Editing a minibinder against the Hpt domain-containing protein of Roseovarius bejariae

Target sequence: MIDWNRVKDLRDEIGADSLQEVVGMFLEEADAEVAGLRDDPRQDALESRLHALKGSALNLGFAQFSEKCQAGETAAAAGAAEQVDIADILASYDTSKAVFLEGLGSVSPA

Starting binder, the first parent: PMSVEEVINEMKESAKQRKGMNLDVVDAIADVFRELDEEGDFTPEAFFEKLRKIYREYRGSDPEDVFNSIILGSSYFKKYAEMLEEEEEERQ

Predicted complex (target, then binder):
């Protein structure tokens, strides 16, 4: 679900305190994108929105969520945007974020 | 002591040696370093506020390259900020 090797590599590069700031910045942007998708799931730009979320998700190590975003992006590109299971994608984000934040405490112990 | 321009040059040289960097983002981060130096406000809050604007500007680009560039800039920000703090302590 989460690529913890990616997270550990980031911590080693920038330090635990800077990791907290970077995670906060990227989660803030991802939360905003997810909130927009939750509010308006049938926008014409669904393909590009899922593409952006996929990239952001990989950067934070959200491997499962990124795969679901890729599947949705592919379907939207084929003209099947109405068939994308946005609720499943949003649930995967919520679960991935919860697992990530819980495990982040273990990667960056006080 | 290392100047802000010396730190910028090290960051840019490091970015050229790495894969998956957006050099335009690195240049924008260099401008942030100059702004923080002029303002005398090398805090994470000030730095990441300016970085957020850069991220928004470049998010239509390859997100992996943009992210990697932000991480590199964050590591050099920490290095320079710590150096400035050590120099201030030595002077007092």
């Amino acid at each position: 679900m989460i690529d913890w090797n990616r997270v550990k590599d980031l911590r080693d590069e920038i330090g635990a305190d800077s990791l907290q700031e970077v995670v906060g910045m990227f989660l803030e942007e991802a939360d905003a994108e997810v909130a927009g998708l939750r509010d308006d799931p049938r926008q014409d730009a669904l393909e590009s929105r899922l593409h952006a979320l996929k990239g952001s998700a990989l950067n934070l190590g959200f491997a499962q969520f990124s795969e679901k975003c890729q599947a949705g992006e592919t379907a939207a590109a084929a003209g099947a945007a109405e068939q994308v299971d946005i609720a499943d994608i949003l649930a995967s984000y919520d679960t991935s974020k919860a697992v990530f934040l819980e495990g982040l405490g273990s990667v960056s112990p006080a | 002591p290392m100047s802000v321009e010396e730190v910028i040059n090290e960051m840019k040289e490091s970015a050229k040696q790495r894969k998956g960097m957006n050099l335009d983002v690195v240049d924008a981060i260099a401008d942030v370093f100059r702004e923080l130096d002029e303002e005398g406000d090398f805090t994470p809050e000030a730095f990441f506020e300016k970085l957020r604007k850069i991220y928004r500007e470049y998010r239509g680009s390859d997100p992996e390259d943009v992210f990697n560039s932000i991480i590199l800039g964050s590591s050099y920000f920490k290095k320079y900020a710590e150096m400035l703090e050590e120099e201030e302590e030595e002077r007092q």

All structures here, and all verdicts on whether an edit strengthens, weakens or maintains binding, are computed rather than measured.

1. Q: Binder L51, in helix 3, rests on target M25, while E64, in helix 4, grazes target N59. What does L51->I/E64->L do? A: Computed binding is about level, so the parent stays. I51 still meets target M25 and L64 reaches target G55. Binder K78 gains target I14 as binder R18 loses its salt bridge to target E13, changes that may offset each other.

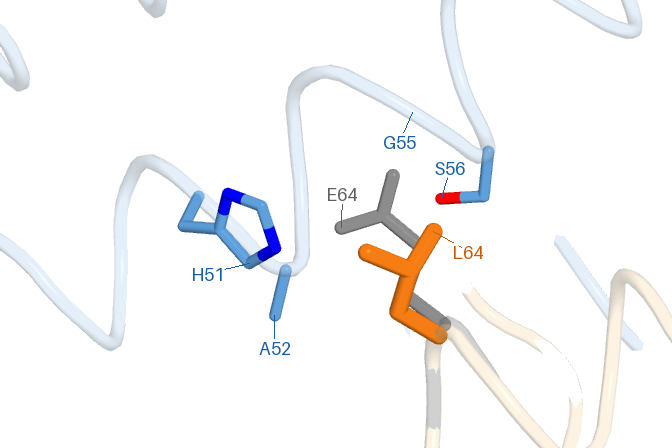
E64->L near target H51, A52, G55 and S56, with the old binder laid onto the new pose, the old side chain gray, the new one orange and target residues blue. Here and below, any dashes link polar atoms that lie close in one sampled model; only those that persist from model to model count as bonds in the text.

2. Q: What if the leucine against target M25 changes alone, through L51->M? A: Binding is predicted to hold steady, and the edit is not kept. Methionine makes the same contact, suggesting that several medium-sized nonpolar side chains serve here.

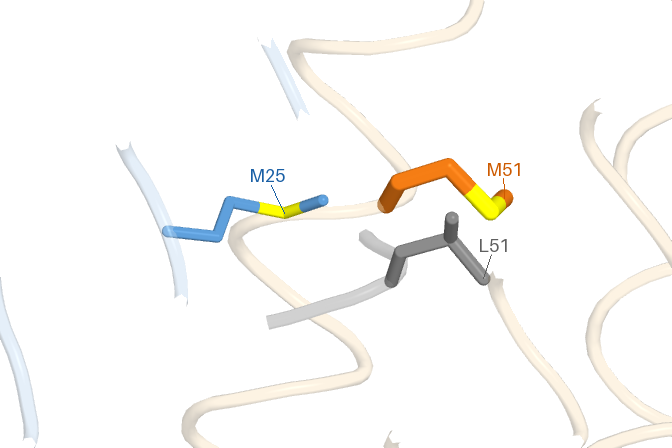
L51->M beside target M25.

3. Q: In binder helix 4, P63 lies against target G55, and F67 against target R6, L10, F26 and N59. How does P63->G/F67->Y fare? A: The variant is expected to bind much like the parent, which remains. G63 only brushes target N59, while Y67 retains the ring's partners except L10. The proline's contact apparently adds little.

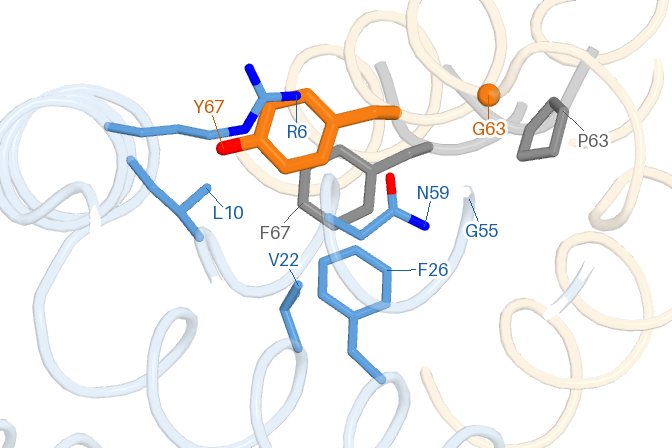
P63->G/F67->Y with target R6, L10, F26, G55 and N59.

4. Q: Binder E64 skims target N59, and L72, also in helix 4, has no lasting target contact. What follows from E64->M/L72->E? A: Predicted binding hardly moves, and neither edit is kept. M64 settles on target G55, while E72 sits near the similarly negative target E13. Added packing and repulsion may cancel, or both may be minor.

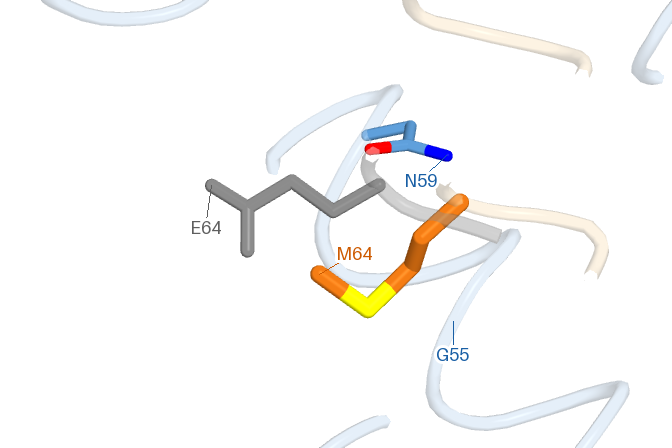
E64->M near target G55 and N59.

5. Q: Binder L51 touches target M25, and I71, in helix 4, nestles among target L10, E13, I14 and V22. What does L51->F/I71->W do? A: The pair is predicted to impair binding and is dropped. No reliable bound arrangement emerges. Bulky rings may crowd the interface, though neither edit can be blamed separately.

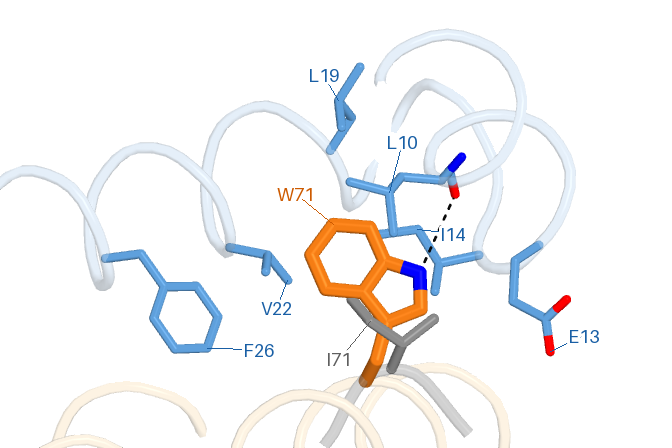
I71->W among target L10, E13, I14, V22 and F26.

6. Q: Binder Y55, in helix 3, contacts target F26 and E29 and hydrogen-bonds to target S56; P63 rests on target G55. What comes of Y55->M/P63->R? A: Computed binding goes up, making this the parent. M55 lies against target M25, F26 and E29. R63 forms salt bridges with target E29 and E33 and covers target A52 and G55, while binder D62 gains a hydrogen bond to target H51. A flexible nonpolar chain and a positive charge near acidic residues both plausibly help, but their shares are not separated here.

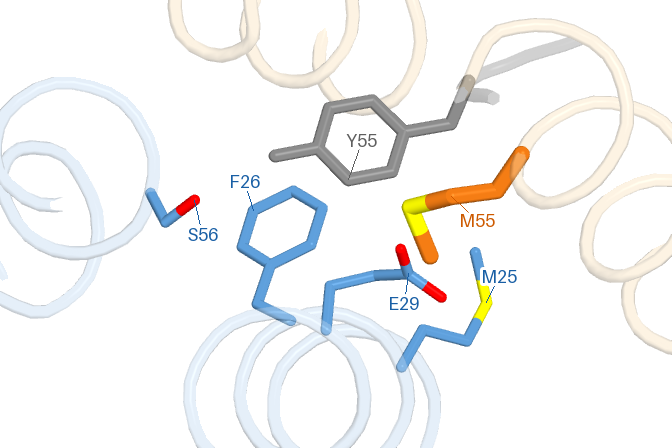
Y55->M with target M25, F26, E29 and S56.

7. Q: Binder M55 now touches target M25, F26 and E29. How does M55->R compare? A: It is expected to be a weaker binder, so methionine stays. R55 keeps target M25 and F26 but makes no salt bridge, and binder R18 and R59 lose theirs to target E13 and E29. A charge probably sits poorly on this largely nonpolar patch.

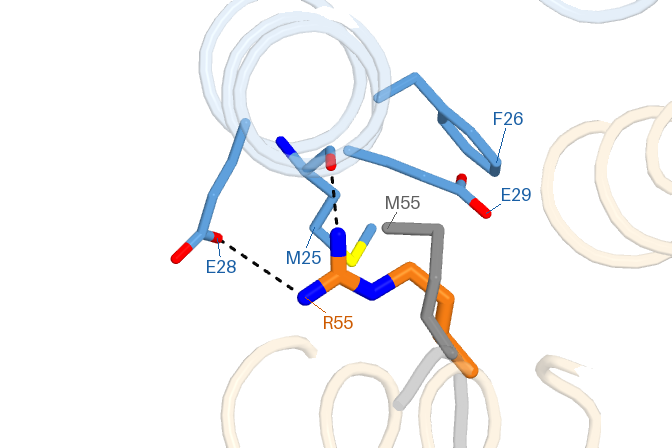
M55->R with target M25, F26, E28 and E29.

8. Q: In binder helix 3, F48 covers target S18, E21, V22 and M25, while R52 touches target M25 and forms salt bridges with target E21 and E28. What about F48->I/R52->L? A: Computed binding goes down sharply, and the parent stands. The variant cannot be placed on the target with confidence. Losing the broad ring, the positive charge or both is the likely cause.

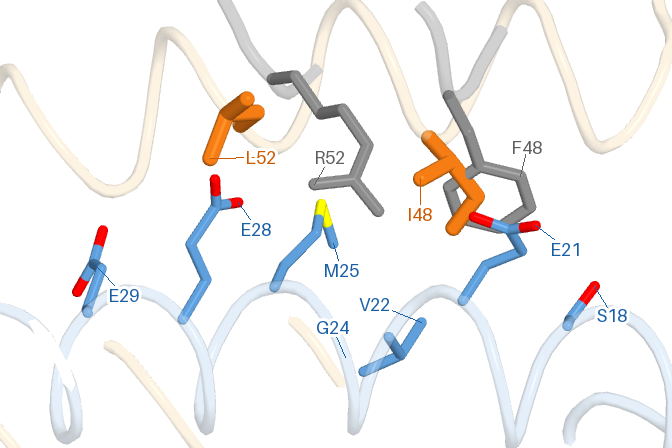
F48->I/R52->L facing target S18, E21, V22, M25 and E28.

9. Q: Binder S75, in helix 4, sits against target E13. What is the effect of S75->D? A: It is predicted to impair binding severely and is discarded. There is no dependable pose to inspect, but repulsion between the aspartate and target E13 is a reasonable explanation.

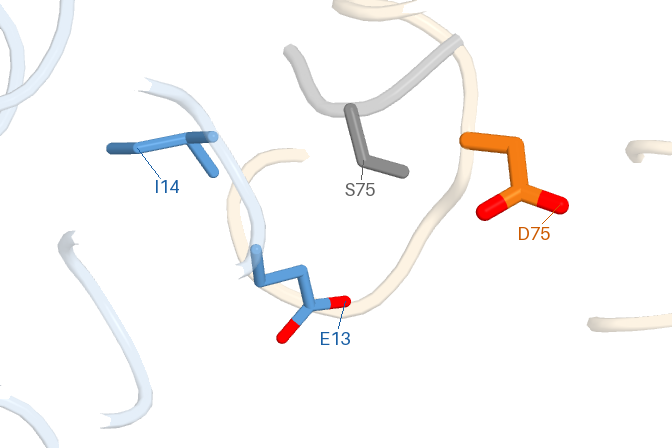
S75->D near target E13 and I14, with the variant laid onto the parent's pose.

10. Q: Binder loop residue R59 forms a salt bridge with target E29, and I71 now contacts target L10, F26 and N59. How does R59->Y/I71->W fare? A: A weaker binder is expected, so the parent is retained. Y59 only grazes target E29, W71 meets target L10, E13 and I14, and binder R52 loses its bridge to target E21. Tryptophan may be too large, as in step 5, but again it is not tested alone.

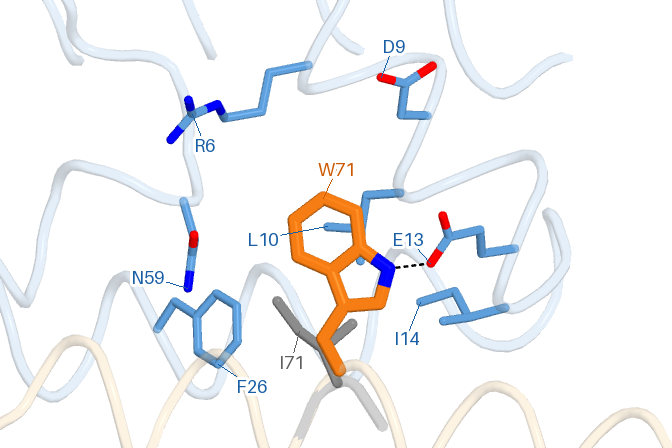
I71->W among target L10, E13, I14, F26 and N59.

11. Q: Binder R63 pairs with target E29 and E33 and lies over target A52 and G55. What happens with R63->Q? A: Computed binding goes down, and arginine stays. Q63 merely brushes target N59, and the hydrogen bond from binder D62 to target H51 disappears. This single edit suggests that arginine's charge and reach matter here.

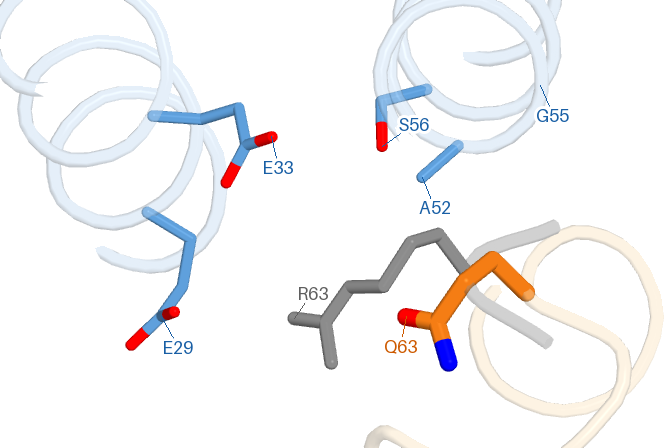
R63->Q with target E29, E33, A52 and G55.

12. Q: R18, in a binder loop, makes a salt bridge with target E13. What does R18->H do? A: Binding is predicted to be essentially unchanged, and the parent carries on. H18 has no persistent target contact, so that bridge appears dispensable.

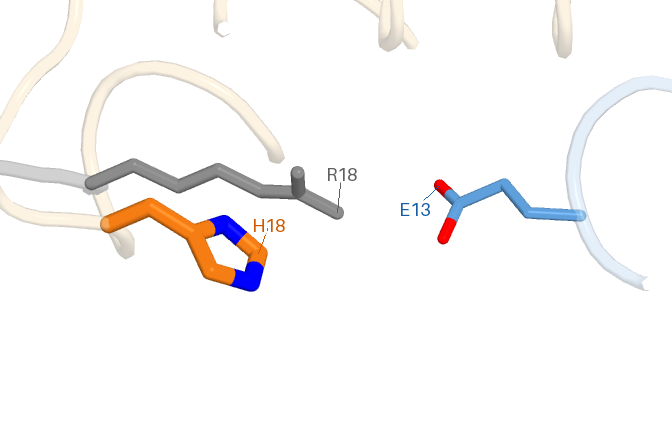
R18->H near target E13.

13. Q: Binder F48 spans target S18, E21, V22 and M25. What follows from F48->R? A: The edit is predicted to impair binding and is set aside. R48 bridges to target E21 and keeps M25, but gives up S18 and V22, while binder R52 loses its own bridge to E21. The new charge pair seems only to replace an existing one, at the cost of aromatic packing.

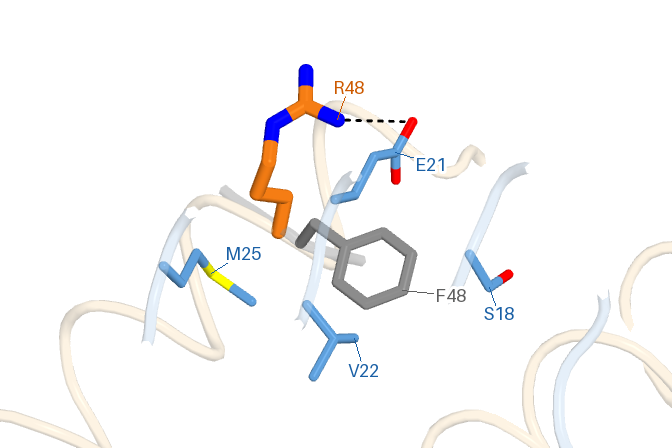
F48->R with target S18, E21, V22 and M25.

14. Q: Binder F33, in helix 2, has no regular target contact, whereas F67 now leans on target F26, E29 and S56. What comes of F33->L/F67->G? A: This variant is expected to be a stronger binder and becomes the parent. L33 still lacks a target partner, and G67 only skims target F26 and N59. Binder R63 gains a backbone hydrogen bond with target N59, and binder I70 reaches target V22. Removing the ring may let helix 4 settle differently, though L33 could contribute indirectly.

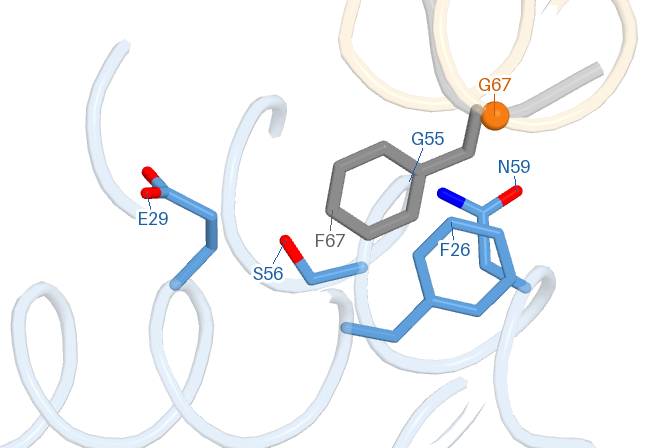
F67->G with target F26, E29, S56 and N59.

15. Q: Binder M55 contacts target M25, F26 and E29, and K78, in helix 4, rests on target I14 and G15. How does M55->R/K78->H compare? A: Computed binding goes down, so neither edit is kept. R55 bridges to target E28, and R55 and H78 hydrogen-bond to the backbones of target M25 and I14, respectively. Binder R18 and R59 lose their salt bridges. Step 7 makes R55 the likelier cause, despite its new polar contacts.

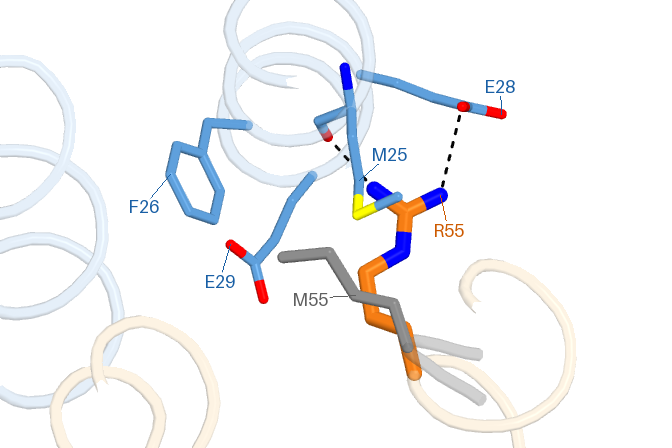
M55->R beside target M25, F26, E28 and E29.

16. Q: Binder G67 lightly touches target F26 and N59, and K78 lies along target I14 and G15. What does G67->L/K78->Q do? A: The pair is predicted to impair binding, leaving the parent in place. L67 meets target F26 and S56, and Q78 keeps only target I14. Binder M55 loses target F26, and binder R63 its bridge to target E33. Bulk at position 67 may displace neighbours, but losing the lysine could also matter.

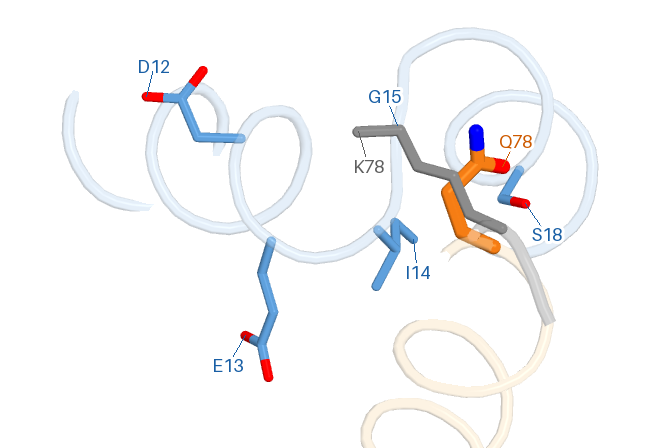
K78->Q near target E13, I14 and G15.

17. Q: Binder P44, in helix 3, makes no sustained contact with the target. What is the effect of P44->L? A: It is predicted to improve binding and is kept. L44 lies against target D17, S18 and E21, and binder F48 regains target M25. Leucine probably extends the packed surface enough to outweigh the salt bridges lost from binder R59 to target E29 and from binder R63 to target E33.

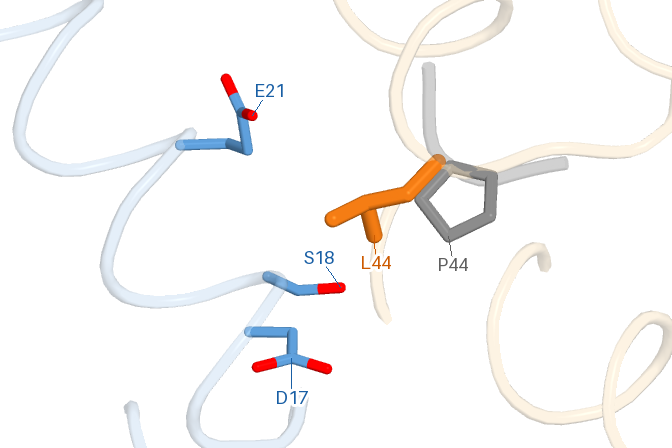
P44->L with target D17, S18 and E21.

The best design overall carries F33->L/P44->L/Y55->M/P63->R/F67->G and is expected to be a far stronger binder than the start, with a confidently modelled interface.

Final sequence: PMSVEEVINEMKESAKQRKGMNLDVVDAIADVLRELDEEGDFTLEAFFEKLRKIMREYRGSDREDVGNSIILGSSYFKKYAEMLEEEEEERQ

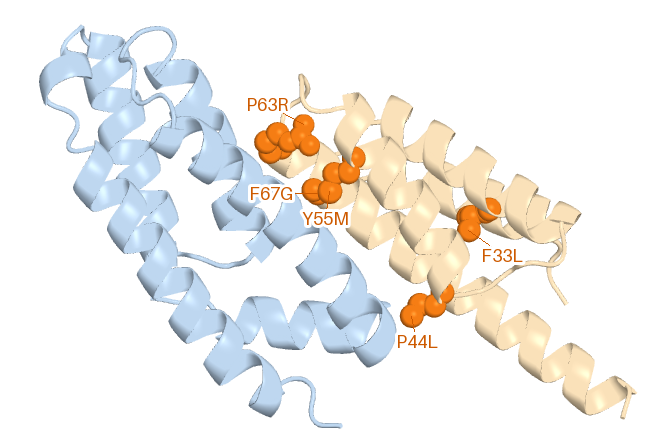
The whole final complex, with the target pale blue, the binder pale orange and side chains that differ from the start as orange spheres.

The predictions favor a binder whose helix 3 presents a nonpolar face: leucine at 44 against target D17, S18 and E21, phenylalanine at 48 over target V22 and M25, a medium-sized nonpolar chain at 51, and methionine at 55 against target M25 and F26. Beside this face they favor arginines, with binder R52 meeting target E21 and E28 and binder R63 meeting target E29. Along helix 4, binder I70 and I71 cover target M25, L10 and F26, while binder S74, S75 and K78 line target E13 to G15. Glycine at 67 is favored, at least together with leucine at 33.

The predictions argue against arginine at binder positions 48 or 55, glutamine in place of R63, aspartate at 75 and, less certainly, tryptophan at 71. On this target, a new salt bridge is not expected to make up for disturbed nonpolar packing.